# Fitting a nanobody to a DUF1893 domain-containing protein

A site that mixes nonpolar helix surfaces with polar, charged loops poses two problems: a binder must cover the hydrocarbon, and it must compensate any polar groups that it strips of water. The target here, a DUF1893 domain-containing protein from Muribaculaceae, presented such a site to a nanobody. All structures and binding outcomes below were computed, not measured in a laboratory.

Target sequence: MNRLVELLHDSGATLVVESRGEVMTFTSRGVKDLFELYTNHRELLQGARVADKVTGAGAAALMALGGVAEYHTDVISEKALSLLDRSGVAGMAEKVVPYIINRAGTGQCPLESLIGDIDNLEEIYDVIVGFMDSLCP

Starting nanobody: QLQLVESGGGLVQAGGSMRLSCAASGSIAGYVMGWHRQAPGKQRELVAAILNSRTGYDDSVKGRFTISRDNTKNTVYLQMNSLKVEDTAVYYCARYDYDMELPSYWGQGTQVTVSS

Numbering is sequential along each chain and follows no antibody scheme. Residues belong to the binder unless assigned to the target.

## L to V at position 51, Y to L at 96, M to F at 100

Benchmarked against the starting design, this candidate ranked far lower for predicted binding. Originally, L51 in CDR2 had rested on target L114, G130, F131 and S134. In CDR3, Y96 had met target P110, and M100 had met target G30, F131, M132 and L135. The mutations reshaped three largely nonpolar contacts at once, but no reliable complex emerged to show which mattered.

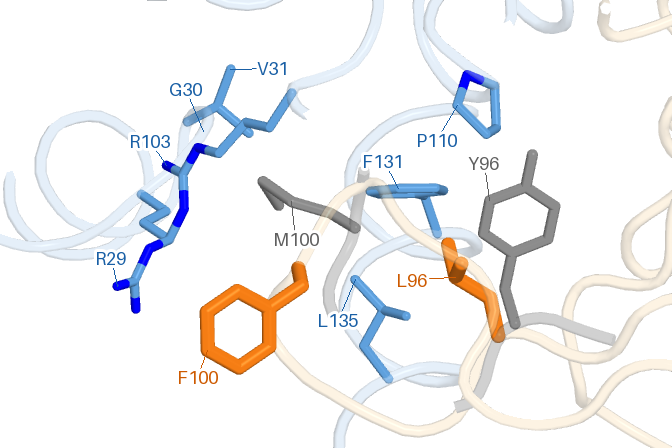
M to F at position 100 and Y to L at 96 near target P110, F131 and L135, with old side chains gray, new ones orange and target residues blue. Dashes in these pictures mark polar contacts in a single prediction; the discussion ignores those that don't recur across predictions.

## I to V at position 50, L to V at 51, E to H at 101

Predicted affinity following these mutations fell sharply from that of the starting design. I50 had only grazed target L114, whereas E101 in CDR3 had formed a salt bridge and a hydrogen bond with target R103. Removing that negative charge and shortening L51 were both plausible costs, although the candidate could not be placed with confidence.

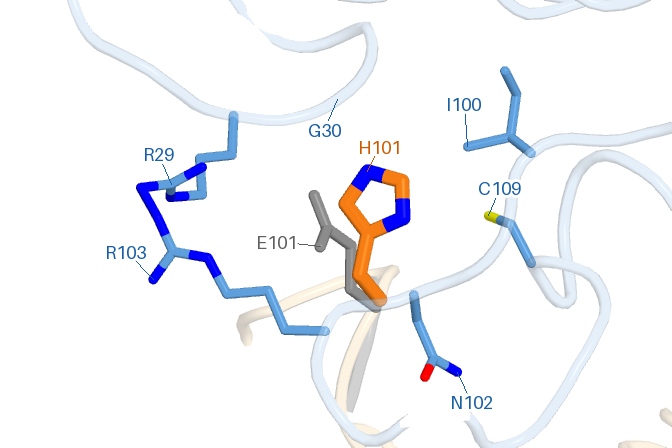
E to H at position 101, beside target R29, N102 and R103.

## I to V at position 50, E to N at 101

Carrying this pair, the binder was impaired in modelled binding relative to the start. V50 still grazed target L114, but N101 lost the contacts with target N102 and R103 and merely brushed target C109. Y31 and L51 also parted from target P137 and S134, respectively. The shorter, neutral side chain at 101 seemed the likelier cause.

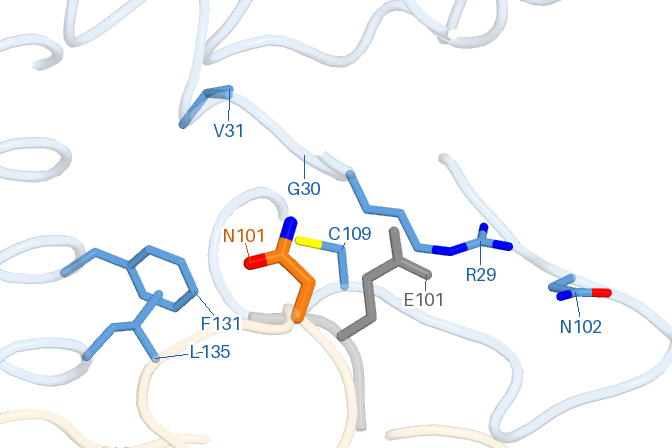
E to N at position 101, near target N102 and C109.

## M to F at position 33

Given M to F at position 33, binding was expected to improve, and this candidate became the best design so far. Neither side chain at this CDR1 position held a steady target contact, so any effect was presumably indirect, perhaps through packing within the nanobody. Elsewhere, A49 gained contact with target P110, Y96 reached target F131, and D97 formed a backbone hydrogen bond with target C136. Contacts with target G30, S134 and P137 were lost.

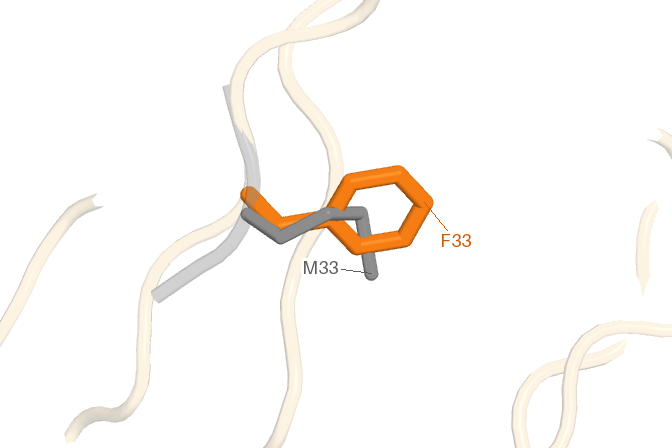
M to F at position 33, with no target residue close enough to draw.

## G to N at position 30, Y to E at 98, M to G at 100

The verdict on these mutations was improved predicted affinity over the best design so far, and all were carried forward with F33. N30, like the glycine, hardly touched target S134. E98 gave up the tyrosine's packing on target C136, and G100 gave up the methionine's on target V31, L111, F131 and M132.

In exchange, D99 formed a salt bridge with target R103, E101 packed on that arginine, and the Y57 backbone hydrogen-bonded to target S113. The contacts gained with F33 disappeared. A more flexible CDR3 may have settled better against the target's loop, but no single mutation could be credited.

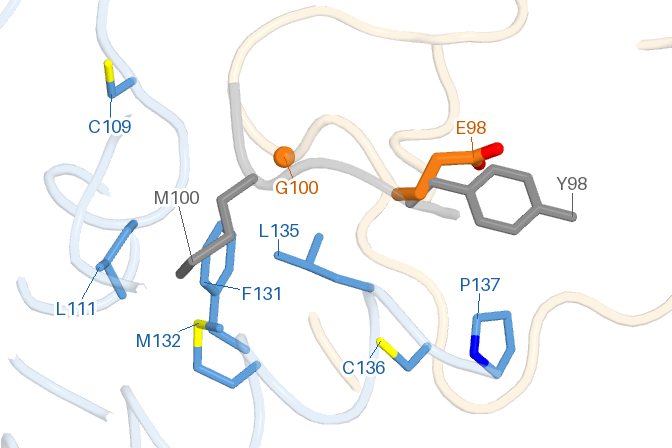
M to G at position 100 and Y to E at 98, near target F131, M132 and C136.

## D to L at position 99, G to F at 100

Compared with the best design so far, this candidate ranked far lower for computed binding. Leucine could not reproduce the D99 salt bridge to target R103, and phenylalanine added a ring where G100 had skimmed target P110, F131 and L135. Without a dependable structure, either remained a possible cause.

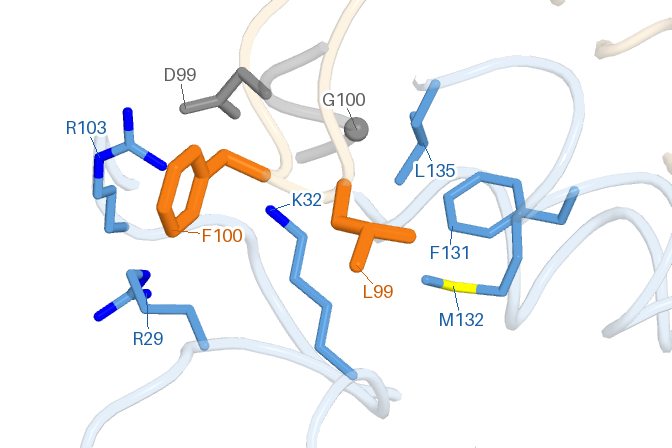
D to L at position 99 and G to F at 100, laid onto the earlier design's pose near target R103, F131 and L135.

## G to D at position 100, E to D at 101, L to Y at 102

Predicted affinity decreased following these mutations, with the best design so far as reference. D100 gained packing on target F131. However, D101 lost the glutamate's salt bridges to target R29 and R103, and Y102 lost the leucine's hold on target N102, R103 and A104. Aspartate keeps glutamate's charge but is one carbon shorter, suggesting that reach mattered at 101.

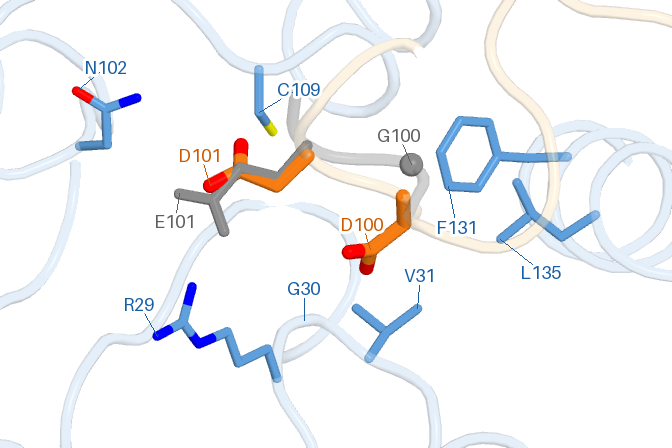
E to D at position 101 and G to D at 100, near target R29, N102 and F131.

## R to W at position 54, E to Y at 98

With these mutations, the binder was essentially unchanged in predicted binding from the best design so far, and neither was kept. In CDR2, W54 traded a salt bridge with target E123 for packing on target D126, while staying against target V127. Y98 reached target P137, and Y57 lost its hydrogen bond. New packing may have roughly offset the polar losses.

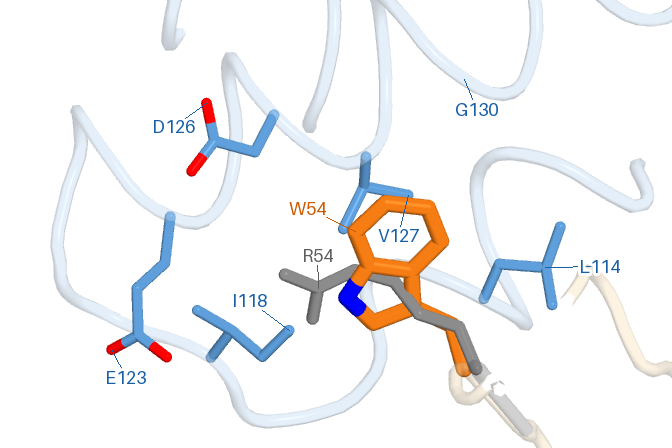
R to W at position 54, beside target E123, D126 and V127.

## D to P at position 97

Given D to P at position 97, expected binding was greatly diminished against the best design so far. D97 had only brushed target L135, and the candidate had no trustworthy pose, so contacts did not explain the result. Proline restricts the backbone and lacks an amide hydrogen, which may have distorted CDR3.

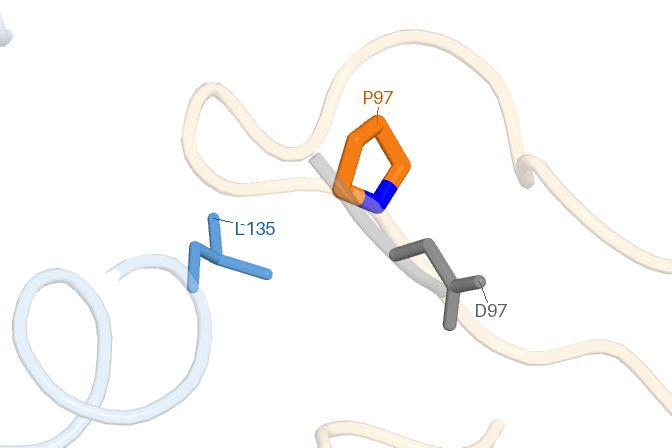
D to P at position 97, near target L135.

## G to L at position 56

G to L at position 56 left predicted affinity far below that of the best design so far. G56 in CDR2 had lain lightly against target S113 and L114. No convincing complex was obtained, but a side chain here might have crowded the interface or disfavored a backbone shape open to glycine.

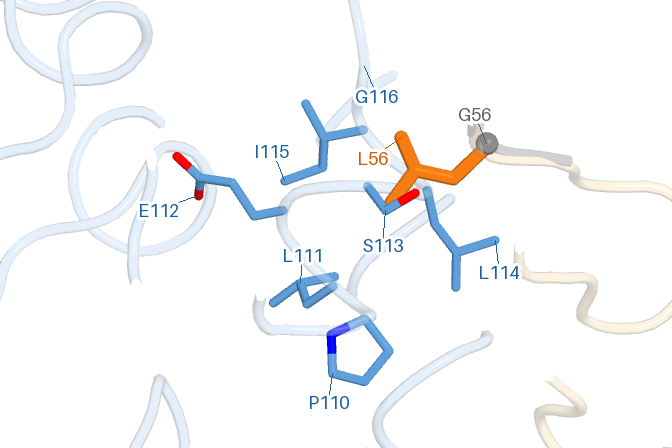
G to L at position 56, laid onto the earlier design's pose beside target S113 and L114.

## G to Y at position 100

Benchmarked against the best design so far, the tyrosine candidate ranked lower for predicted binding. Yet Y100 hydrogen-bonded to the backbone of target R29, G30 and V31, and its packing extended to target C109, F131 and L135. E101 lost contact with target C109, hinting that the ring displaced its neighbor. Added contacts alone were a poor guide here.

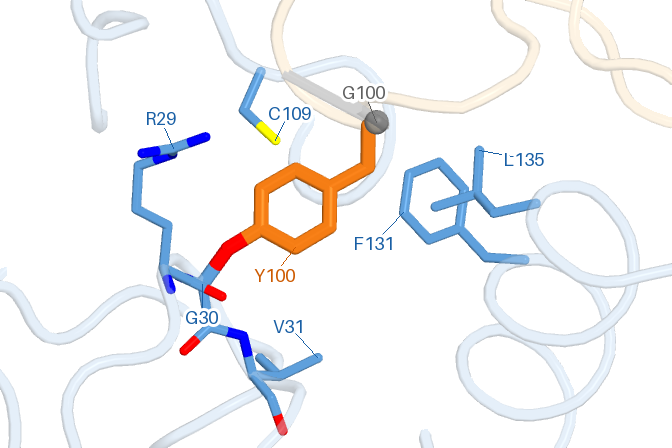
G to Y at position 100, among target R29, G30, V31 and F131.

## L to V at position 51, G to S at 56

Modelled affinity following this pair dropped steeply from the best design so far. V51 kept target L114 but no longer reached target G130, F131 or S134. S56 hydrogen-bonded to target S113, and H36 and W106 picked up target T106, while the R54 salt bridge and Y57 hydrogen bond vanished. The binder appeared to have shifted, and either mutation could have been responsible.

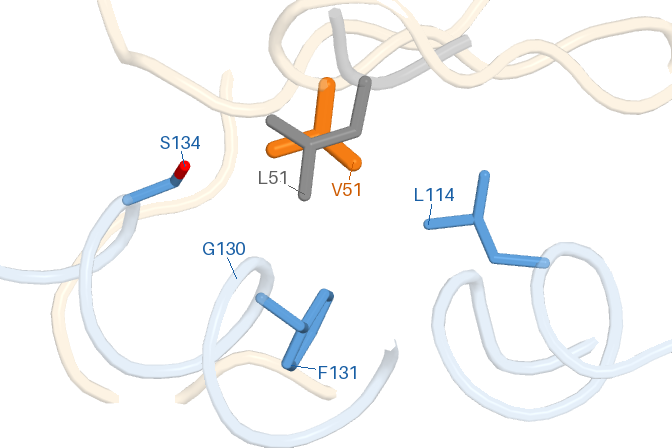
L to V at position 51, facing target L114, G130, F131 and S134.

## G to Y at position 56, Y to I at 96

Carrying these mutations, the binder was severely impaired in predicted binding relative to the best design so far. Its placement was uncertain. Bulk had been added beside target S113 and L114, and the ring on target P110 removed, so the two effects could not be separated.

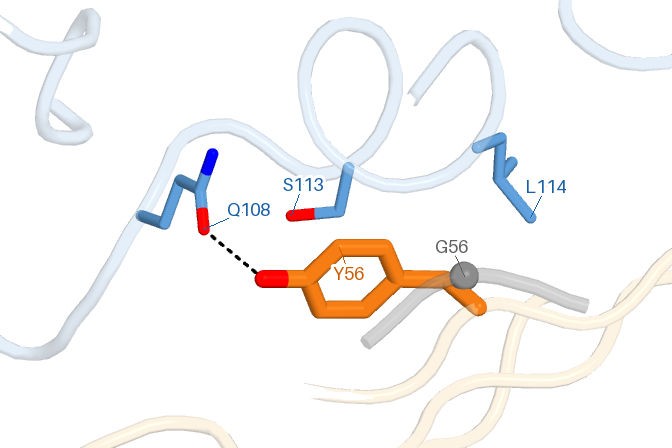
G to Y at position 56, near target Q108, S113 and L114.

## Y to L at position 96

Given Y to L at position 96 alone, binding was expected to be far weaker than in the best design so far. L96 still packed on target P110 and added target F131, but E101 lost its salt bridge to target R29 and its contact with target C109. Tyrosine may therefore have helped to position CDR3, besides offering a flat ring to the proline.

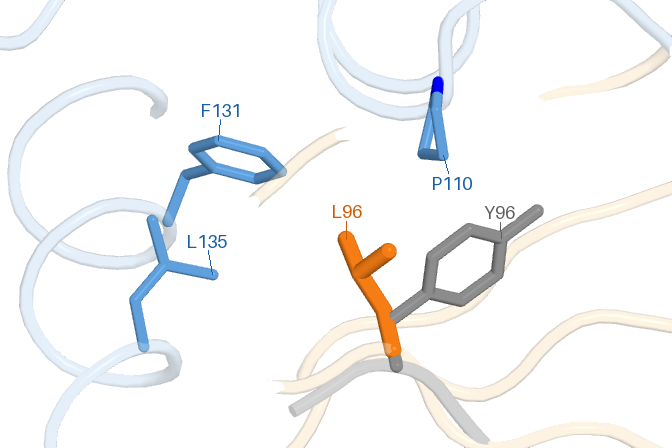
Y to L at position 96, beside target P110, F131 and L135.

## A to E at position 29, G to E at 100

The result of this pair was improved predicted affinity over the best design so far, and both mutations were kept. Position 29 made no steady target contact before or after. Where glycine had scarcely touched, E100 packed on target G30, V31, F131 and L135 and hydrogen-bonded to the backbone of target V31 and K32. E101 gained packing on target R29 but lost its salt bridge to target R103.

Target V31 and K32 began a helix, where exposed backbone NH groups typically welcome a carboxylate. That made E100 the likelier contributor, although it was never tested alone.

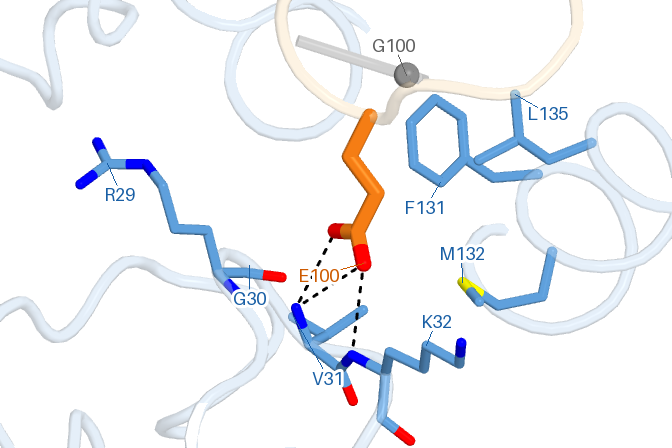
G to E at position 100, beside target V31, K32, F131 and L135.

## What the target wanted from a binder

The best design overall carried E29, N30, F33, E98 and E100. It ranked far above the start for predicted binding, with a confidently modelled interface.

Final nanobody: QLQLVESGGGLVQAGGSMRLSCAASGSIENYVFGWHRQAPGKQRELVAAILNSRTGYDDSVKGRFTISRDNTKNTVYLQMNSLKVEDTAVYYCARYDEDEELPSYWGQGTQVTVSS

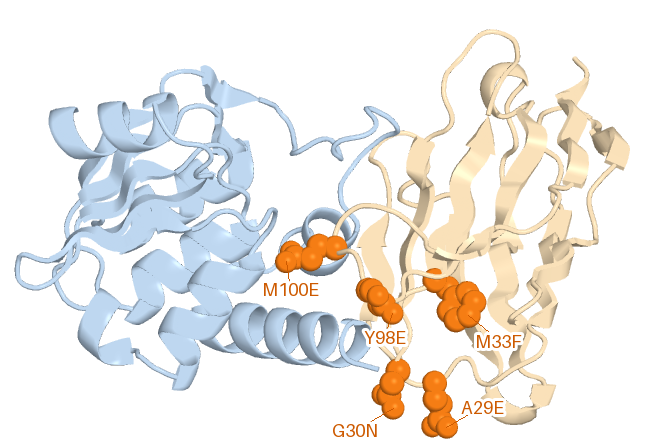
The final complex, with the target pale blue, the binder pale orange and side chains that differ from the start as orange spheres.

The predictions favored a nonpolar center, with L51 spanning target L114 and F131 and aromatic Y96 on target P110, supported by V32, L46 and A49. Beside it they favored an acidic CDR3: D99 paired with target R103, E100 at the helix start, and E101 reaching target R29, with L102 along the target's loop. R54 and K62 paired with target E123 and D117, although the former bridge appeared replaceable. Away from direct contact, phenylalanine was preferred to methionine at 33.

They disfavored leucine at 96, proline at 97 and aromatic rings at 100. Every candidate that replaced G56, shortened L51 or altered E101 also fared worse, though most of these carried other mutations too.